Student: What are we starting from, and how does it sit?

The target, a pentapeptide repeat-containing protein from Listeria monocytogenes: MSNANLSNANLSNANLSIANLSIADLSNANLSITDLSNANLYNANLRGTDLSDANLNWVNWQHVEGLTVICVQVDTTRKNNQITYIKELDIWITGCFQGTLDELKASVEQTH

The starting minibinder: MERRFRVLVRAEDGEEIFFNVTVIKDGPIDEEVFRTDAEEIIRMQMEELGKEAKSFEFFEVLD

A model of the two together, with the target as the first chain:
Amino acid sequence: MSNANLSNANLSNANLSIANLSIADLSNANLSITDLSNANLYNANLRGTDLSDANLNWVNWQHVEGLTVICVQVDTTRKNNQITYIKELDIWITGCFQGTLDELKASVEQTH
Amino acid sequence: MERRFRVLVRAEDGEEIFFNVTVIKDGPIDEEVFRTDAEEIIRMQMEELGKEAKSFEFFEVLD
């Protein structure tokens, strides 16, 4: 699937867990309700892509196009806490968690 | 477009902690695009460490 042309594809409800979609053209694709957990989206084109209700845990977002991604990692822990924020979806992701900011805060407080 | 930063955060207790911030966006990445979000994320991670962030310094990583 890497380097695939999937522009305008309808992949709603697909299971693409662990898929290699690096360098894929997914522009204007429907990926709603798709399982993309552990998928590699390195340098994928996601412009206009519908990702509503997709599972995005553990995704590689490096160099993606079409989304604003902010990834923050603390530089001092052996078990790195990385939080990824996807601005257009208003979703915070910490590996096994995905949700709104309020849900993330509640999740962190419970695991203390 | 991608910009990467090392962020020096000084806690209220005087400890200095570094964070790595990566911002990916189509088009120009001005500070207003990411700074508030990055600082909020960093404050949450500092809170997990039992620390309160006092100041942030962003140093862009080139190469």

Tutor: The binder's second strand pairs with the target's strand around V69 to Q73, while its helix lies across target I70, V72, I83 and Y85 and reaches L101 and L104. All complexes here are models, so every outcome is a prediction, not a measurement.

Student: The first step is V23I. Binder V23, in the second strand, only grazes target V69 and I70.

Tutor: It is predicted to be tolerated. Isoleucine rests against I70, but contacts elsewhere come and go, and the starting design remains the baseline.

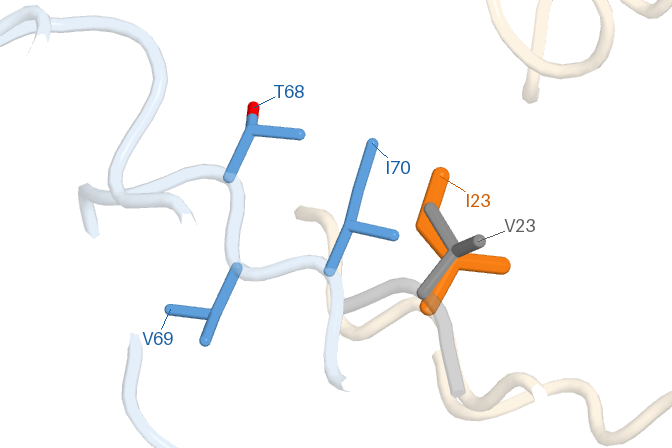
V23I near target T68, V69 and I70, with the old side chain gray, the new one orange and target residues blue. These views use one predicted model apiece and draw its polar contacts as dashes; the text goes by what most predictions agree on, which may be fewer bonds.

Student: What about N20H? This strand residue pairs with target Q73's backbone and hydrogen-bonds to D75.

Tutor: That is predicted to be neutral, so N20 stays. Histidine keeps both bonds and leans on D75, apparently one polar group substituting for another.

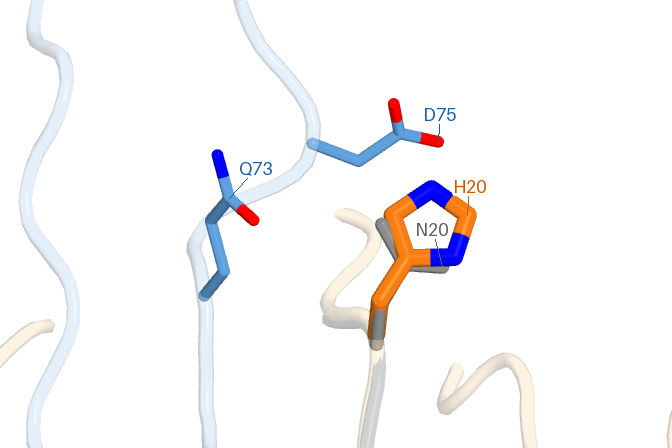
N20H beside target Q73 and D75.

Student: And E40Q+E47L, in the helix? E40 skims target L101, and E47 has no lasting contact.

Tutor: The pair is predicted to be advantageous and becomes the baseline. Q40 lies against target W92 and L101, and L47 against V108. Uncharged side chains probably suit this greasy surface better, though neither edit can claim the credit alone.

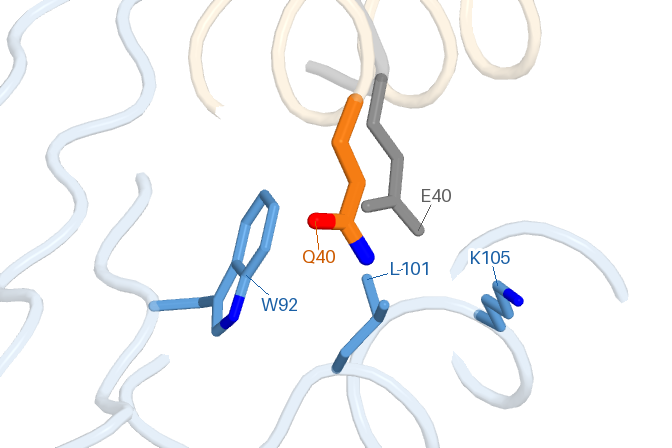
E40Q with target W92, L101 and K105.

Student: Next is F18W, where the binder's strand makes a backbone hydrogen bond to target D75.

Tutor: It is predicted to be tolerated, and the baseline stands. The bond persists, and the larger ring finds no new partner.

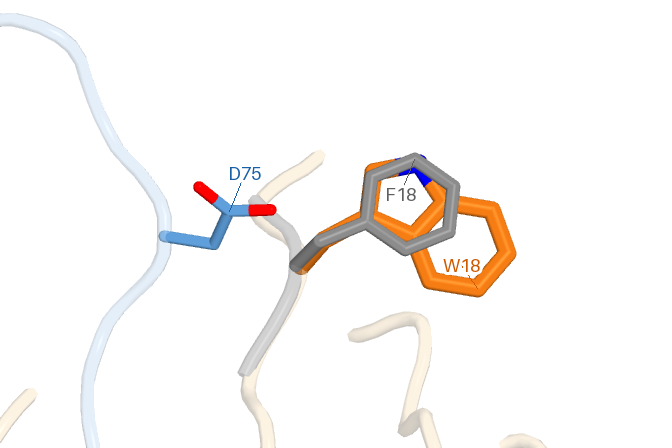
F18W beside target D75.

Student: What of Q45L? This helix residue touches target V72 and I83 and hydrogen-bonds to the backbones of V72 and N81.

Tutor: This edit is predicted to be advantageous and is carried forward. Leucine gives up those bonds but nestles among target V72, V74, N81, Q82 and I83. Filling a largely nonpolar hollow seems to be worth more.

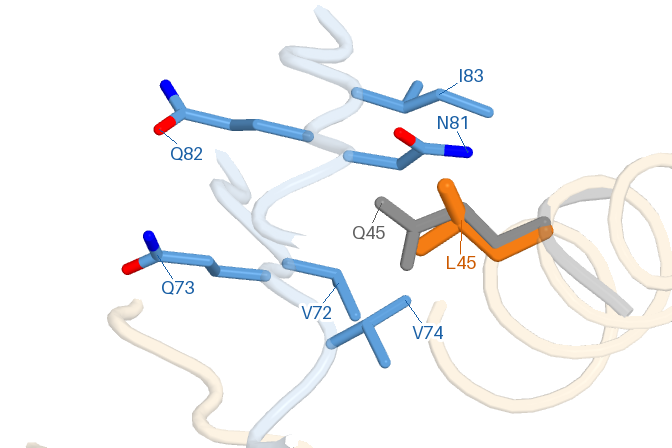
Q45L among target V72, Q73, V74, N81, Q82 and I83.

Student: How about F19L? The strand's F19 covers target V72 and V74.

Tutor: The swap is predicted to be tolerated, but is not kept. Leucine covers both valines too, suggesting that a ring is optional.

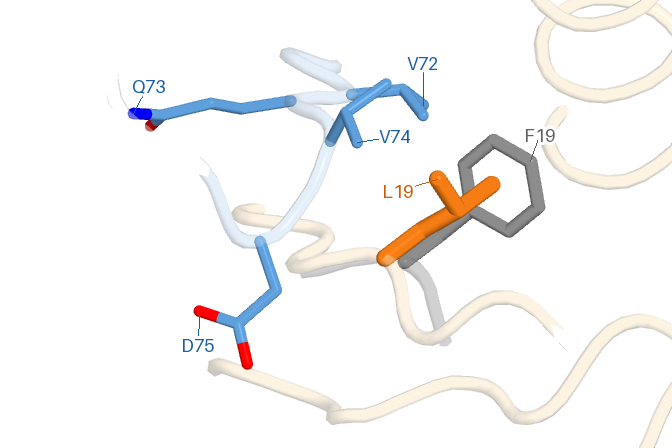
F19L with target V72, Q73, V74 and D75.

Student: Then T22L+L47R? Binder T22 pairs with target C71's backbone, and L47 touches V108.

Tutor: Together they are predicted to be severely damaging, and are dropped. L22 keeps the backbone bond, but the binder's new arginine has no stable partner. A charge may suit V108 poorly, and leucine favors strands less than threonine does; either could contribute.

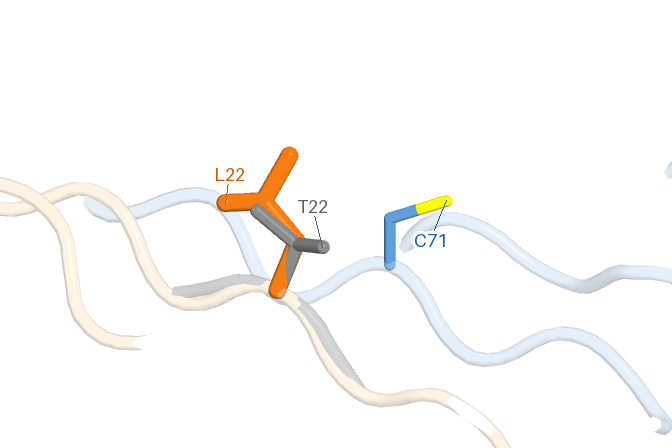
T22L beside target C71.

Student: What does F19Y do to the ring over target V72 and V74?

Tutor: It is predicted to be neutral, and F19 stays. Tyrosine keeps both valines, touches target Q73 and hydrogen-bonds to N81, while binder L45 loses V74, perhaps an even trade.

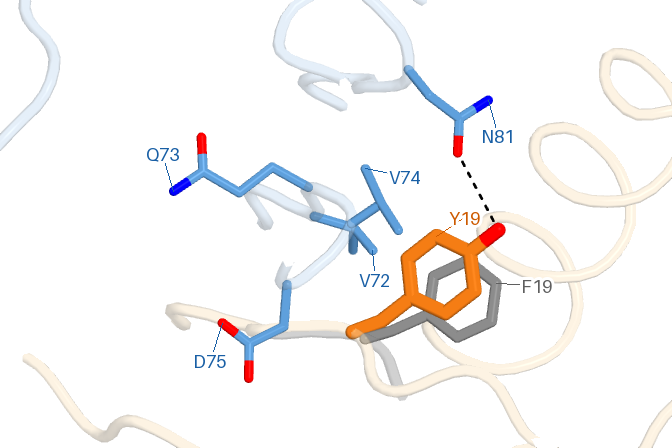
F19Y with target V72, Q73, V74, D75 and N81.

Student: And F19S+D26G? F19 covers those valines, while the loop residue D26 forms a salt bridge with target R47, touches E65 and bonds to G66's backbone.

Tutor: The combination is predicted to be damaging and is discarded. Serine bonds to target Q73's backbone and retains V74 but loses V72. Glycine forfeits the aspartate's contacts, only brushing target V64 and L67. Either loss could be responsible.

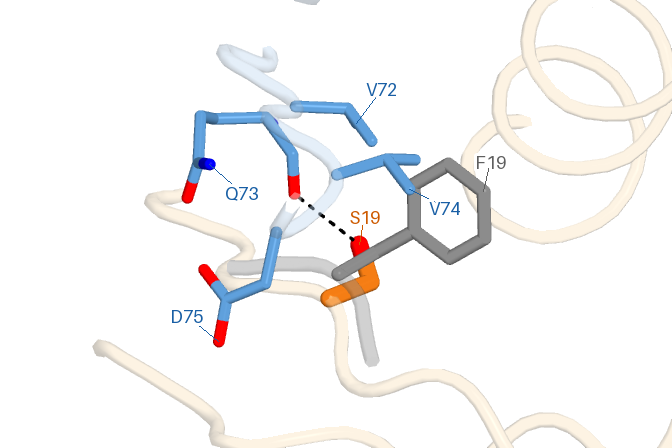
F19S with target V72, Q73, V74 and D75.

Student: What about I24V? I24 pairs with target V69's backbone and sits among W61, Q62, H63, V64 and V69.

Tutor: It is predicted to be tolerated, leaving the baseline unchanged. Valine holds the backbone bond and still meets H63 and V64, which appears to suffice.

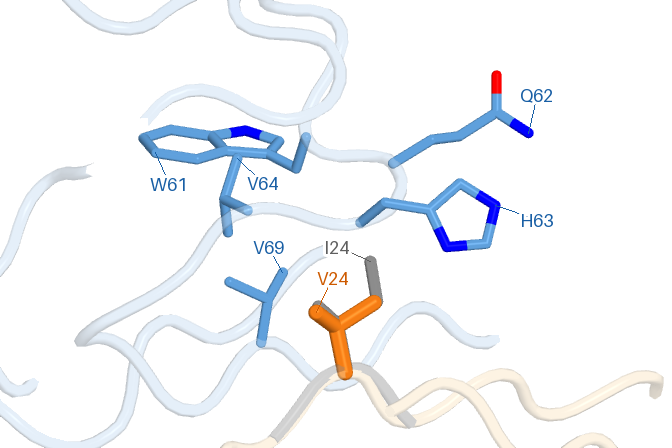
I24V among target W61, Q62, H63, V64 and V69.

Student: Now N20F+T22L. These pair with the backbones of target Q73 and C71, and N20 also touches D75.

Tutor: They are predicted to be strongly damaging, and neither is kept. Those contacts all survive, so they don't explain it, although binder I24 loses target H63 and L47 loses V108. T22L now appears in both large setbacks, which makes it a suspect without isolating it.

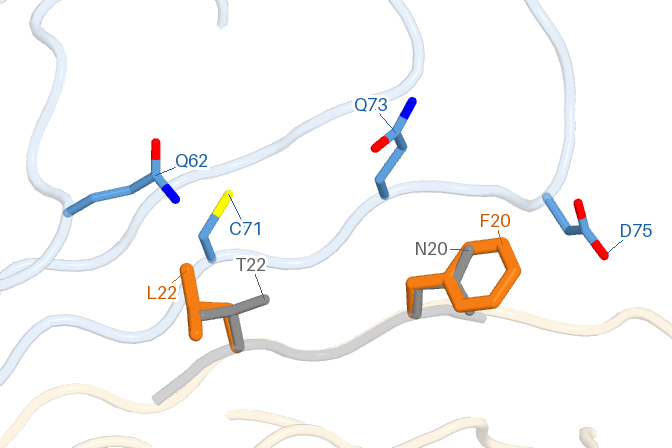
N20F+T22L with target Q62, C71, Q73 and D75.

Student: How does D26H+L47V fare? Binder D26 engages target R47, E65 and G66, and L47 meets V108.

Tutor: This step is predicted to be damaging and is set aside. H26 retains only E65, while V47 keeps V108 and adds a backbone bond to target H112. The lost salt bridge is a plausible cause, but the shorter valine may matter too.

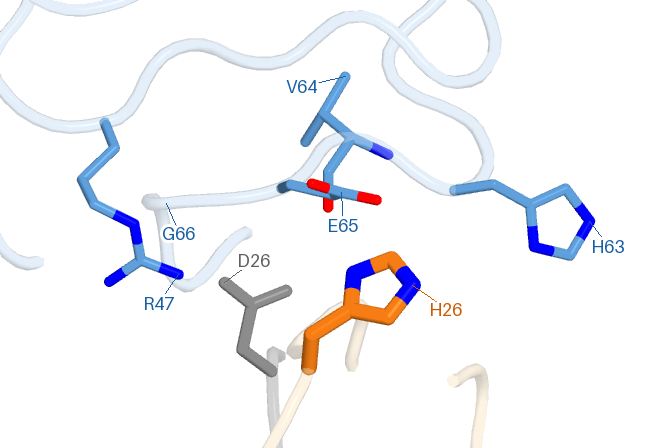
D26H with target R47, H63, V64, E65 and G66.

Student: And L47H alone, at that contact with target V108?

Tutor: It is predicted to be damaging, so leucine stays. Histidine makes no persistent contact, and its polar ring is probably a poorer match for this nonpolar spot.

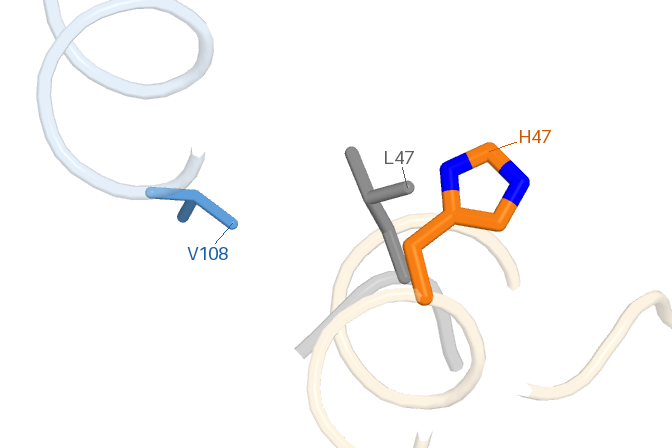
L47H near target V108.

Student: What of I17V+I24Y? In the strand, I17 grazes target V74 and T76, while I24 sits among W61 to V64 and V69.

Tutor: The pair is predicted to be damaging and goes no further. V17 still skims V74, and Y24 keeps its backbone bond and most neighbors but loses V64. Tyrosine may be too bulky where isoleucine and valine fit, though I17V could contribute.

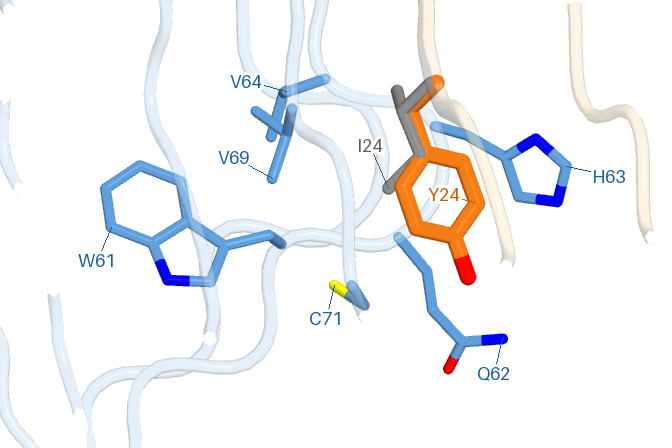
I24Y among target W61, Q62, H63, V64, V69 and C71.

Student: Next is E2Q+F18W+V21G+V23I. E2, in the first strand, touches target H63; F18 bonds to D75's backbone; V21 contacts V72; and V23 grazes V69 and I70.

Tutor: This set is predicted to be advantageous and becomes the baseline. Q2 adds a bond to H63's backbone, W18 keeps its bond, and I23 meets I70. G21 hardly reaches the target, but binder F5 now lies on I70 and V72, possibly using the vacated space. F18W and V23I were each neutral on earlier baselines, so the gain may come from the other edits or from the combination.

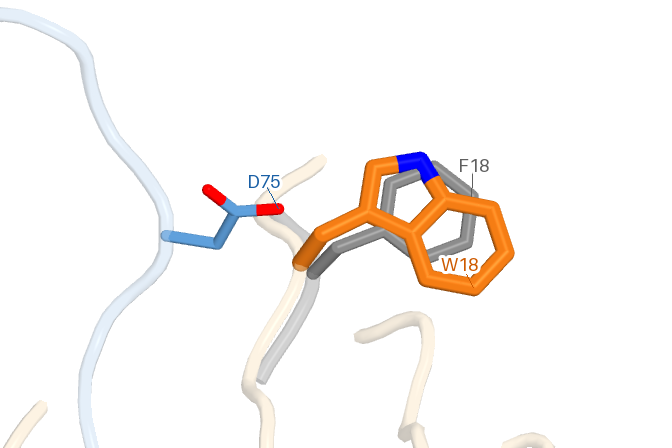
F18W beside target D75.

Student: And G50T, in the loop after the helix? G50 just brushes target H112.

Tutor: It is predicted to be tolerated and is not adopted. Threonine rests against H112, a peripheral contact that seems to add little.

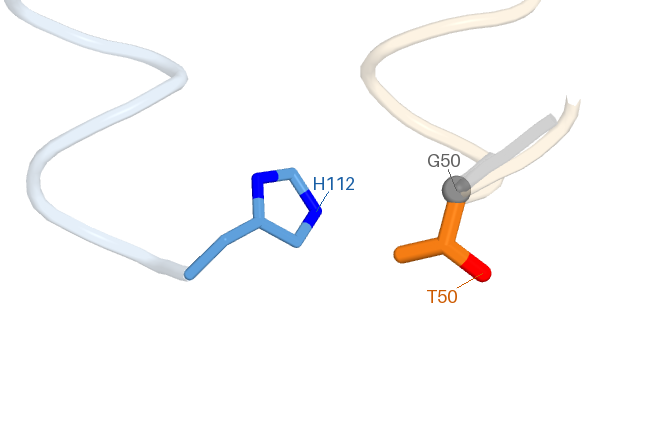
G50T near target H112.

Student: What about Q2H+L47H? Q2 touches target H63 and bonds to its backbone, and L47 touches V108.

Tutor: These are predicted to be heavily damaging, so the baseline holds. H2 stays against H63 without the bond. H47 does reach V108 here, but binder E48 loses V108 and H112. L47H was already unfavorable alone, and the lost bond may add to the cost.

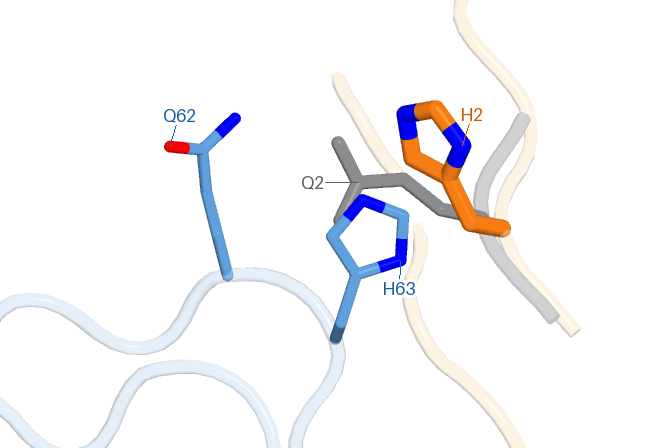
Q2H beside target Q62 and H63.

Student: Which design comes out best?

Tutor: The one carrying E2Q+F18W+V21G+V23I+E40Q+Q45L+E47L. It is predicted to be far better than the start, with a confidently modelled interface.

Its sequence: MQRRFRVLVRAEDGEEIWFNGTIIKDGPIDEEVFRTDAEQIIRMLMLELGKEAKSFEFFEVLD

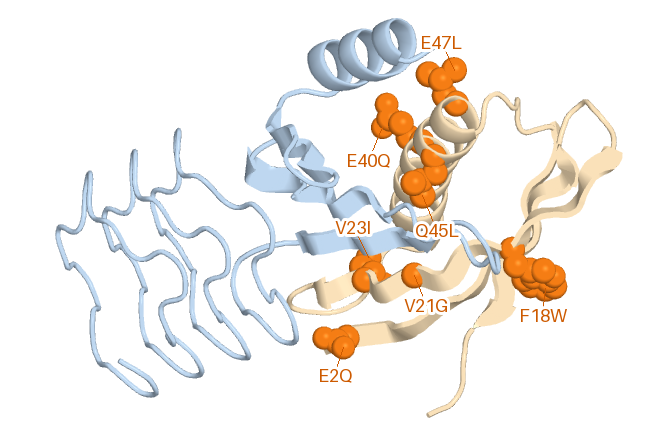
The final complex, with the target pale blue, the binder pale orange and side chains that differ from the start as orange spheres.

Student: So what does this target want from a binder?

Tutor: The predictions favor a strand paired through binder positions 18, 20, 22 and 24 with target D75, Q73, C71 and V69, backed by a helix with a largely nonpolar face. Leucine is favored at 45, by target V72 and I83, and at 47, by V108. Binder F5, I41 and M44 cover further nonpolar surface, and uncharged Q40 meets W92 and L101.

Position 19 accepts phenylalanine, leucine or tyrosine, and 24 accepts isoleucine or valine. Around this core, the best model has binder Q2 bonded to target H63, and salt bridges from binder R6, D26 and D37 to target D75, R47 and K87, respectively.

Avoid histidine at binder position 47. On the less certain evidence of combined edits, also avoid arginine there, leucine at 22, tyrosine at 24, serine at 19, histidine at 2 and loss of the aspartate at 26.